# Nanobody variants against a DUF2158 domain-containing protein

The target was a DUF2158 domain-containing protein from Pseudomonadota.

Target sequence: MSFQVGDVVQLNSGGPAMTVTHVGEKKFQHGGVAPIVACTWFEGTKLNKDTFKPEILSKVEKQA

Starting nanobody, numbered sequentially rather than by an antibody scheme: EVQLVESGGGLVKPGGSLRLSCAASGRIDSDYLLAWFRQAPGKEREFVSAIYSSGITPYADSVKGRFTISRDNAKNSLYLQMNSLRAEDTAVYYCAAFDLGDYFSRTGARSYWGQGTLVTVSS

The two are predicted to dock like this:
């Protein structure tokens, strides 16, 4: 599953809708790489940010 | 550090329009999320809209289609065009900036806030 900047996503386990701000890779010491997705979401007035593996995210269909 | 000053608030009749401005001073670069929040009397401050440096512009459902956020990087300014105003839009509107300088850090974003500008929508 692939994501792009601007996608709205949610953890497969539930939780708040989040905005994808960057897509990148994490490099491991033994040479492997894995994709990671940076997201932001608001809790009240606080902007949270974190990174996630793509396989634990799902796109959320937003209606206007 | 960043200082934010809102302007453009006032009294307007339902159905009317206002344009809010937020002048930023200090260092603002492409790694900031700029946003508008509002606080009605007796309620918690709530999200209105934000604009990412990438151009992504989320809106609260209550304002979608009526409000438009924009920024002018040359002037270090943020704007909120508010159309089709309703009584429930009455609030103090706050400009905010959130530092996103390390997209992959798990630390919360540092935030800066203006003092607010009052918008009153009344007959």
């Amino acid at each position: 599953m692939s994501f792009q900047v601007g996608d709205v996503v949610q953890l497969n386990s539930g939780g708040p809708a989040m905005t994808v701000t960057h897509v990148g890779e994490k490099k491991f010491q033994h040479g492997g790489v894995a994709p990671i997705v940076a997201c932001t979401w608001f809790e009240g007035t606080k902007l949270n940010k974190d990174t996630f593996k793509p396989e634990i995210l799902s796109k959320v269909e937003k209606q206007a | 550090e960043v200082q934010l000053v809102e302007s453009g608030g006032g009294l307007v009749k339902p159905g009317g329009s206002l344009r809010l401005s937020c002048a930023a001073s200090g260092r603002i670069d492409s790694d900031y999320l700029l946003a508008w929040f509002r606080q009605a009397p007796g309620k918690e401050r709530e999200f209105v809209s934000a604009i990412y440096s990438s151009g992504i512009t989320p809106y609260a459902d209550s304002v979608k289609g009526r409000f438009t956020i924009s920024r002018d990087n040359a002037k270090n300014s943020l704007y909120l065009q508010m159309n089709s105003l309703r009584a429930e839009d009455t609030a103090v509107y706050y400009c905010a900036a959130f530092d996103l300088g390390d997209y992959f850090s798990r630390t919360g974003a540092r935030s800066y806030w203006g003092q607010g500008t009052l918008v009153t929508v009344s007959s």

All structures and binding effects here were computed, not measured, and would need confirming in the lab.

## CDR2 near target V5, G6 and T19

The first mutant was I56->T, at a CDR2 isoleucine that rested against target V5, G6 and T19. Predicted binding was essentially unchanged, so the starting design remained the baseline (the best design so far). The threonine kept the contact with target T19 and hydrogen-bonded to the G6 backbone, which may have offset the lost nonpolar contact.

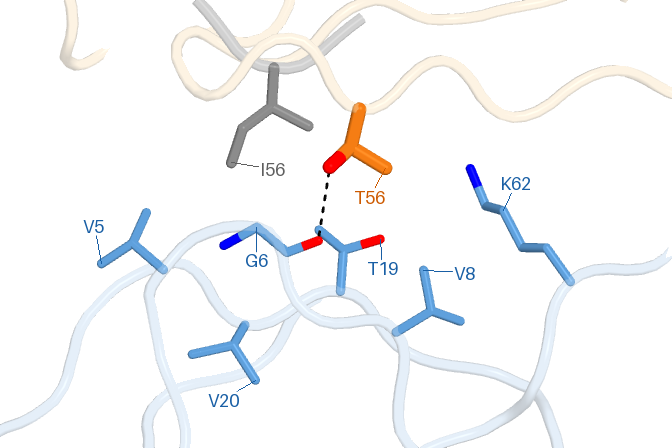
I56->T near target V5, G6 and T19, with the old side chain in gray, the new one in orange and target residues in blue. Each close-up shows one of several predicted models, with close polar atoms joined by dashes; the text counts only contacts that most of the models share.

S54->Y replaced a serine that only grazed target V5. It was predicted to be harmless, though no improvement, and was not kept. The tyrosine lay against target V5 and T21 and hydrogen-bonded to the V20 backbone. Why these added contacts brought no benefit was unclear.

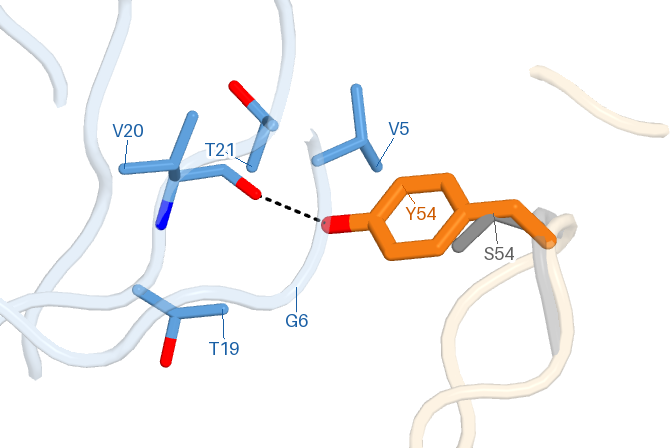
S54->Y beside target V5, V20 and T21.

## CDR3 and CDR2 across the target's strands

In CDR3, F104->L removed a ring that contacted target H22, I36, A38 and T51. This mutant was a better predicted binder and became the baseline. The leucine only brushed target I36 and T51, but binder L100 gained a backbone hydrogen bond to target K49, and binder Y103 reached target A38. The smaller side chain probably let the rest of the loop settle closer.

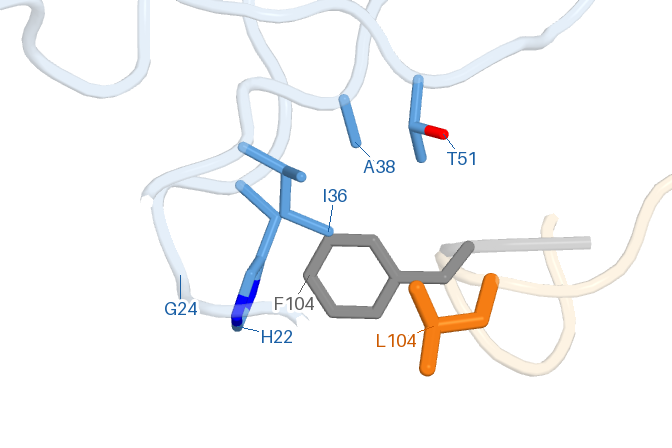
F104->L with target H22, I36, A38 and T51.

F98->L + S105->D altered a phenylalanine that sat against target F42 and L47, and a serine that made a backbone hydrogen bond to target K49. Predicted binding was greatly reduced, and both changes were dropped. The complex could not be modelled reliably, so there were no new contacts to interpret. Either the lost ring or the added charge could have been responsible.

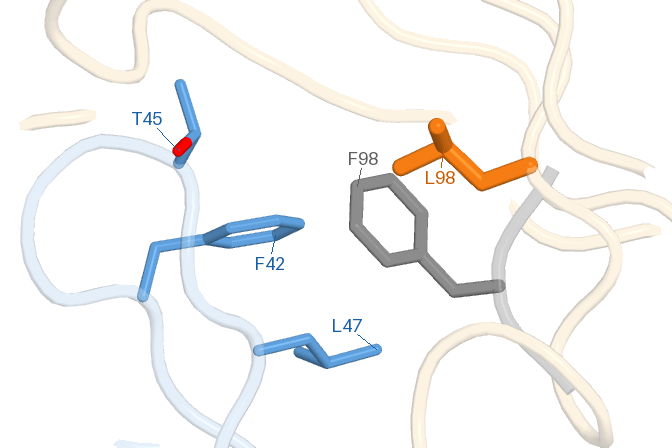
F98->L with target F42, T45 and L47.

I56->L + T107->G combined a CDR2 position, by now resting only on target G6, with a CDR3 threonine that lightly touched target K49. The pair was predicted to stabilize the complex and was carried forward. L56 still met target G6, while G107 formed a backbone-to-backbone hydrogen bond with target K49, and binder L100 now packed against that lysine too. Glycine may have let the two backbones approach, although this mutant could not separate the two changes.

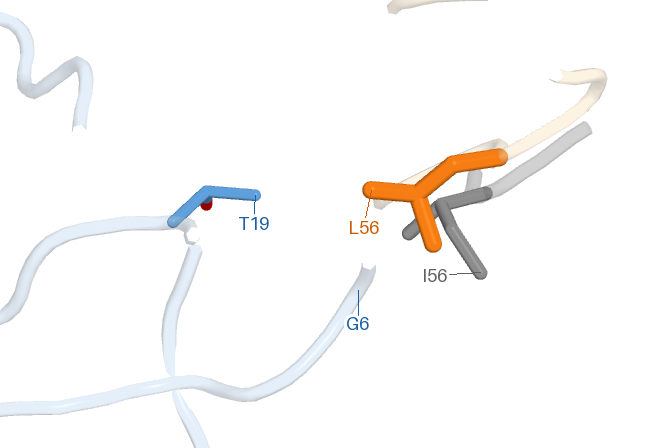
I56->L next to target G6 and T19.

P58->R replaced a CDR2 proline that made only a glancing contact with target A64. Predicted binding improved, and the arginine joined the baseline. It hydrogen-bonded to target T19 and the G6 backbone, suggesting that a long polar side chain could reach partners unavailable to proline, which has no hydrogen-bond donor.

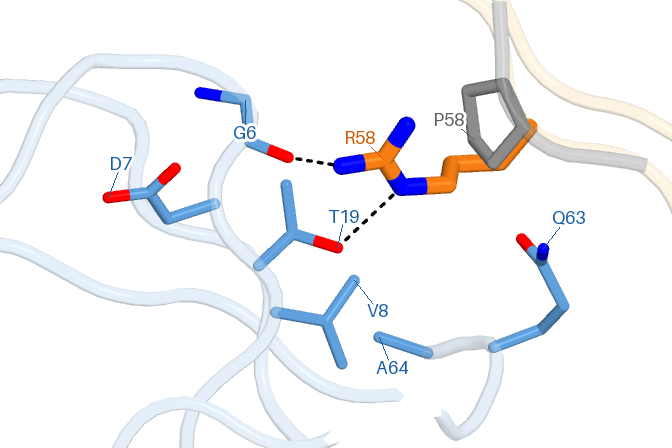
P58->R among target G6, T19 and A64.

## CDR3 around target L47 to T51

L100->W enlarged the leucine that leaned on target K49 and made a backbone hydrogen bond to it. The result was a far poorer predicted binder, so leucine stayed. The tryptophan spread over target T40, L47 and K49, but the backbone bond disappeared, as did a hydrogen bond from binder S105 to target K49. The bulky ring seemed to have gained surface at the expense of the loop's polar contacts.

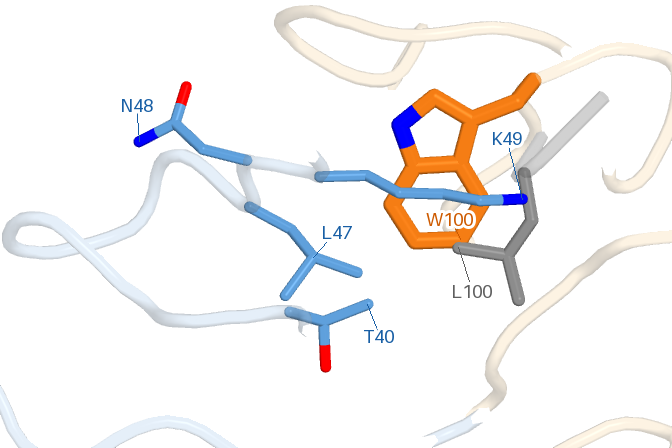
L100->W with target T40, L47 and K49.

L104->Q put an amide where leucine skimmed target I36 and T51. The change was predicted to be harmless, and the baseline kept its leucine. Glutamine made similarly faint contacts with target E25, I36 and T51. With so little of the side chain engaged, its polarity probably mattered little.

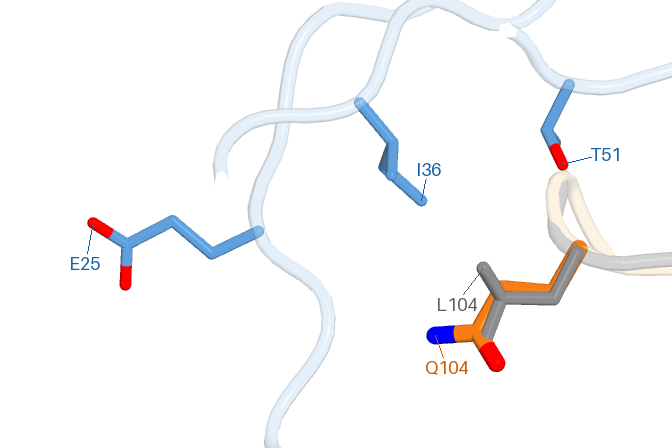
L104->Q near target E25, I36 and T51.

R106->S shortened an arginine that lay against target D50 and formed a salt bridge with it. Predicted binding was about the same, and arginine was retained. The serine still contacted target D50, now with a hydrogen bond, and binder L104 sat more firmly on target I36. These contacts apparently made up for the missing charge pair.

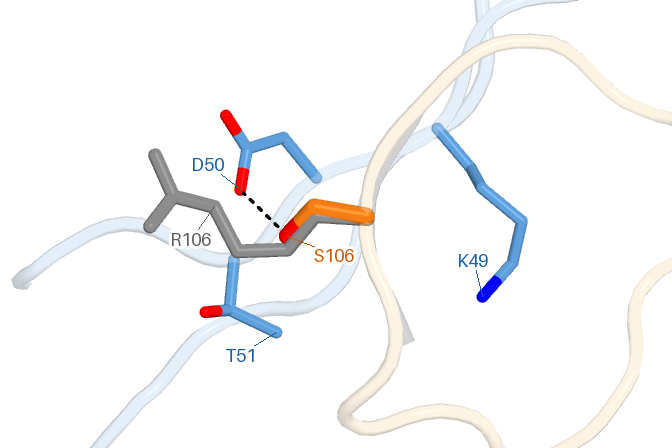
R106->S alongside target K49, D50 and T51.

G107->D added an acidic side chain where the binder's backbone was bonded to that of target K49. It was predicted to be harmful and was discarded. Only a faint contact replaced that bond, and target K49 also lost its packing with binder L100 and a hydrogen bond from binder S105, although binder Y103 gained contact with target A38. Aspartate near lysine can look attractive, but room for the backbone seemed to matter more than opposite charges.

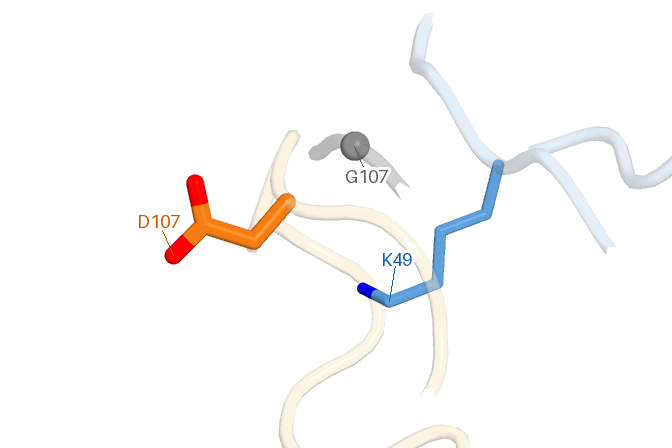
G107->D beside target K49.

F98->V + A109->R changed the ring on target F42 and L47, together with an alanine that both touched target L47 and paired with its backbone. The combination was predicted to destabilize the complex severely, leaving the baseline as it was. No trustworthy bound arrangement emerged. Valine may have underfilled the hydrophobic patch or arginine may have crowded it, but neither was tried alone.

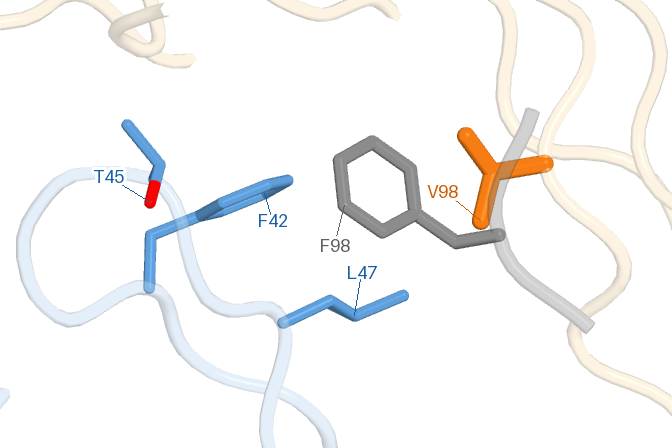
F98->V near target F42, T45 and L47.

## The loop contacts at target T19 and K49

R58->T replaced the arginine that hydrogen-bonded to target T19 and the G6 backbone. Predicted binding was reduced, so arginine stayed. Threonine made neither bond and scarcely reached target T19. Binder L33 also lost contact with target F42, binder Y52 with target T19, and binder D102 its backbone bond to target K49. Binder L100 and Y103 gained contacts with target L47 and K49, respectively, but these did not compensate. Like proline, threonine was probably too short to anchor this side of the interface.

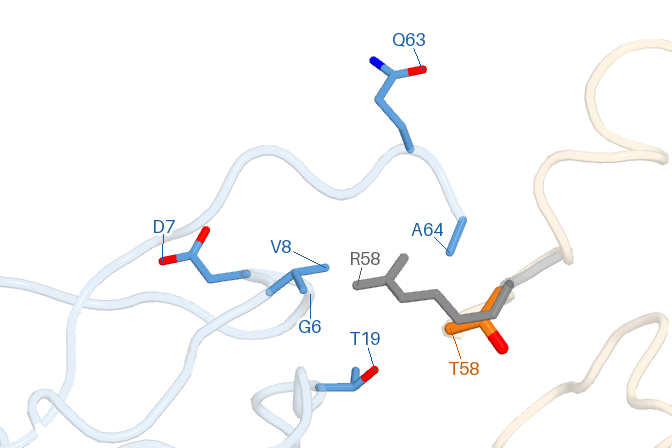
R58->T with target G6, T19 and A64.

G107->S placed a small, neutral side chain at the glycine paired with the target K49 backbone. This mutant was a poorer predicted binder and was set aside. The backbone bond again gave way to a marginal contact, while binder Y103 picked up target A38. Threonine, aspartate and serine had all lacked this bond, which suggested that it needed glycine's small size or backbone freedom.

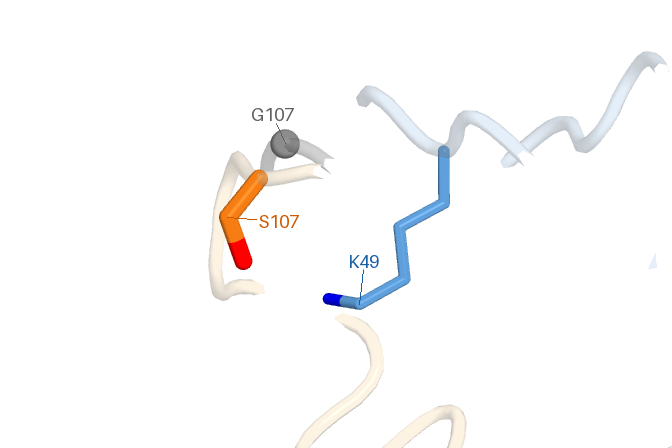
G107->S next to target K49.

L100->R introduced a long, charged side chain at the leucine that held target K49 through packing and a backbone hydrogen bond. It was predicted to be very harmful and was not adopted. The backbone bond survived and the arginine lay on target L47, but the nanobody shifted on the target. Binder R58 lost its bond to target G6, and binder Y103 left target I36. As with tryptophan, extra size was a plausible cause, perhaps worsened by a positive charge near the lysine.

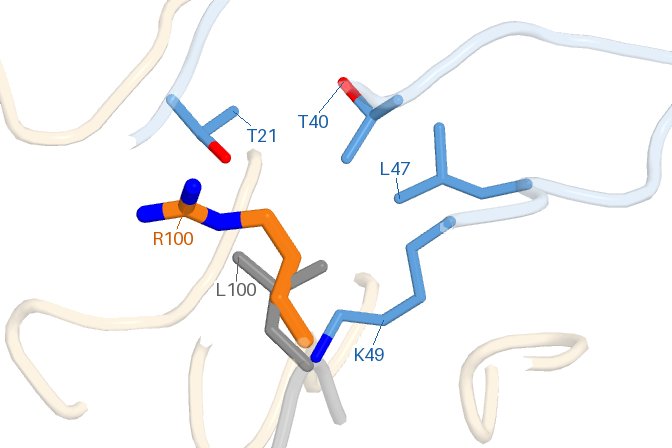
L100->R among target T21, T40, L47 and K49.

## The target's F42 and L47 patch and the neighboring strands

F98->I exchanged the aromatic ring on target F42 and L47 for a branched aliphatic side chain. Predicted binding was sharply reduced, and phenylalanine remained. Isoleucine still touched both residues, while target L47 lost its packing with binder A109 and gained some with binder L100. Those small differences hardly explained so large an effect. Since all three mutants lacking F98 fared very badly, the ring's size and flat shape probably mattered beyond simple hydrophobicity.

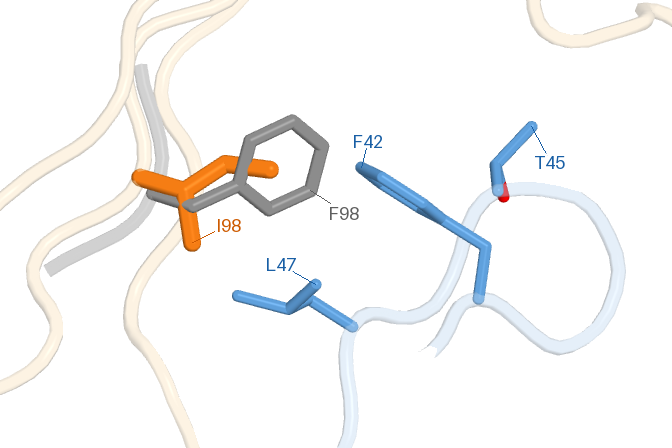
F98->I beside target F42, T45 and L47.

R58->T + Y103->G altered the arginine bonded to target G6 and T19 and a tyrosine resting on target H22 and I36. The pair was predicted to destabilize the complex, and neither change was kept. T58 only skimmed target T19 and A64, and G103 hardly met target A38. Binder L100 and D102 lost their backbone bonds to target K49, and L100 its packing there as well. Because R58->T had been unfavorable alone, the cost of removing the tyrosine remained uncertain.

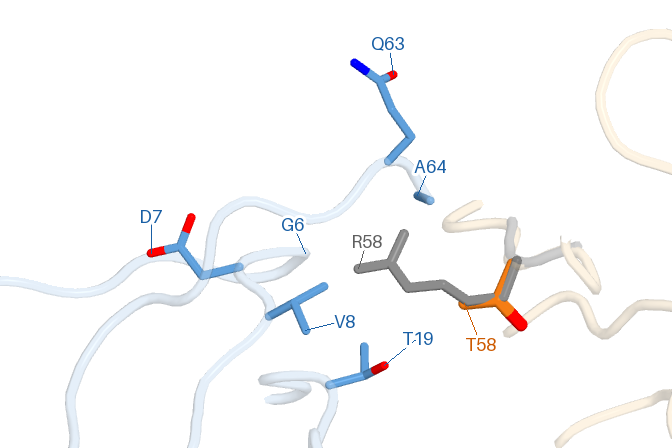
R58->T near target G6, T19, Q63 and A64.

L33->V trimmed a CDR1 leucine that contacted target F42 and L47. The change was predicted to be helpful and entered the baseline. Valine kept only the contact with target L47, but binder L100 now packed against target T40, and binder L104 against target I36. A shorter residue here may have given CDR3 room to seat more closely.

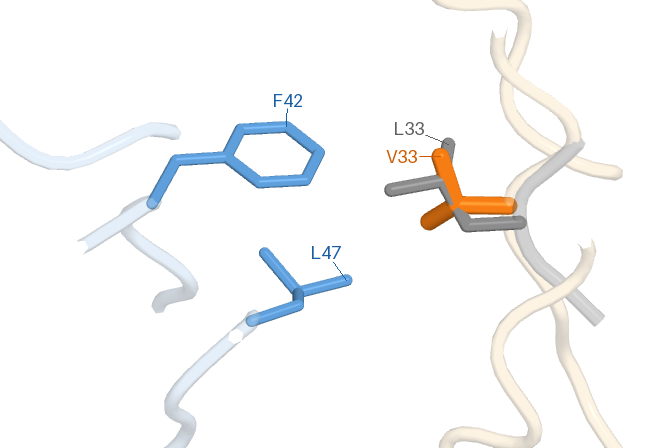
L33->V with target F42 and L47.

## The whole interface

The best design carried L33->V + I56->L + P58->R + F104->L + T107->G. It was a far better predicted binder than the start, and its interface was modelled with confidence.

Final sequence: EVQLVESGGGLVKPGGSLRLSCAASGRIDSDYVLAWFRQAPGKEREFVSAIYSSGLTRYADSVKGRFTISRDNAKNSLYLQMNSLRAEDTAVYYCAAFDLGDYLSRGGARSYWGQGTLVTVSS

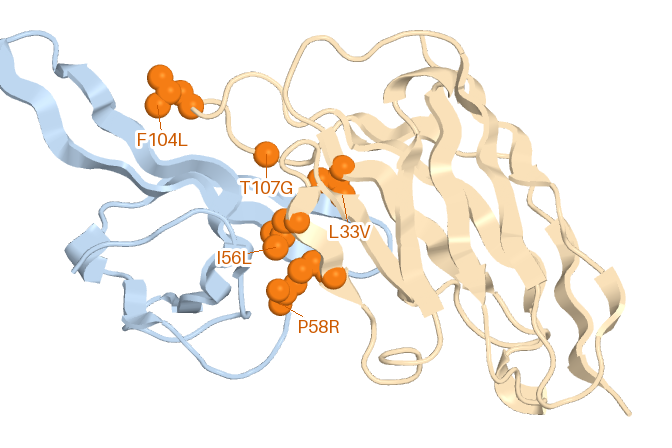
The whole final complex, with the target in pale blue, the binder in pale orange and the side chains that differ from the start as orange spheres.

The predictions favored a binder that covered the target's hydrophobic F42 and L47 patch. Binder F98 touched both residues and appeared to need its aromatic ring. Around it, binder F37, F47 and A50 met target F42, binder R45 and W113 met target T45, and valine was preferred to leucine at binder position 33.

They also favored a CDR3 backbone held close to the target strand, with binder A109 bonded to target L47, and binder L100, D102, S105 and G107 bonded to target K49. Of the residues tried, leucine suited position 100 and glycine position 107. Position 104 did better with leucine than phenylalanine and tolerated glutamine, while position 106 did not need its salt bridge.

In CDR2, Y52 lay on target T19 and T21 and hydrogen-bonded to target T40, and positions 54 and 56 were tolerant. Arginine was favored over proline or threonine at position 58, although its hydrogen bonds were not evident in the final model, so that explanation remained tentative.

The changes to avoid, by these predictions, were an aliphatic residue at 98, a larger one at 100, a side chain at 107 and a short residue at 58. More contact at the changed residue did not reliably improve predicted binding, and several favored mutants used smaller side chains that seemed to let their neighbors fit better.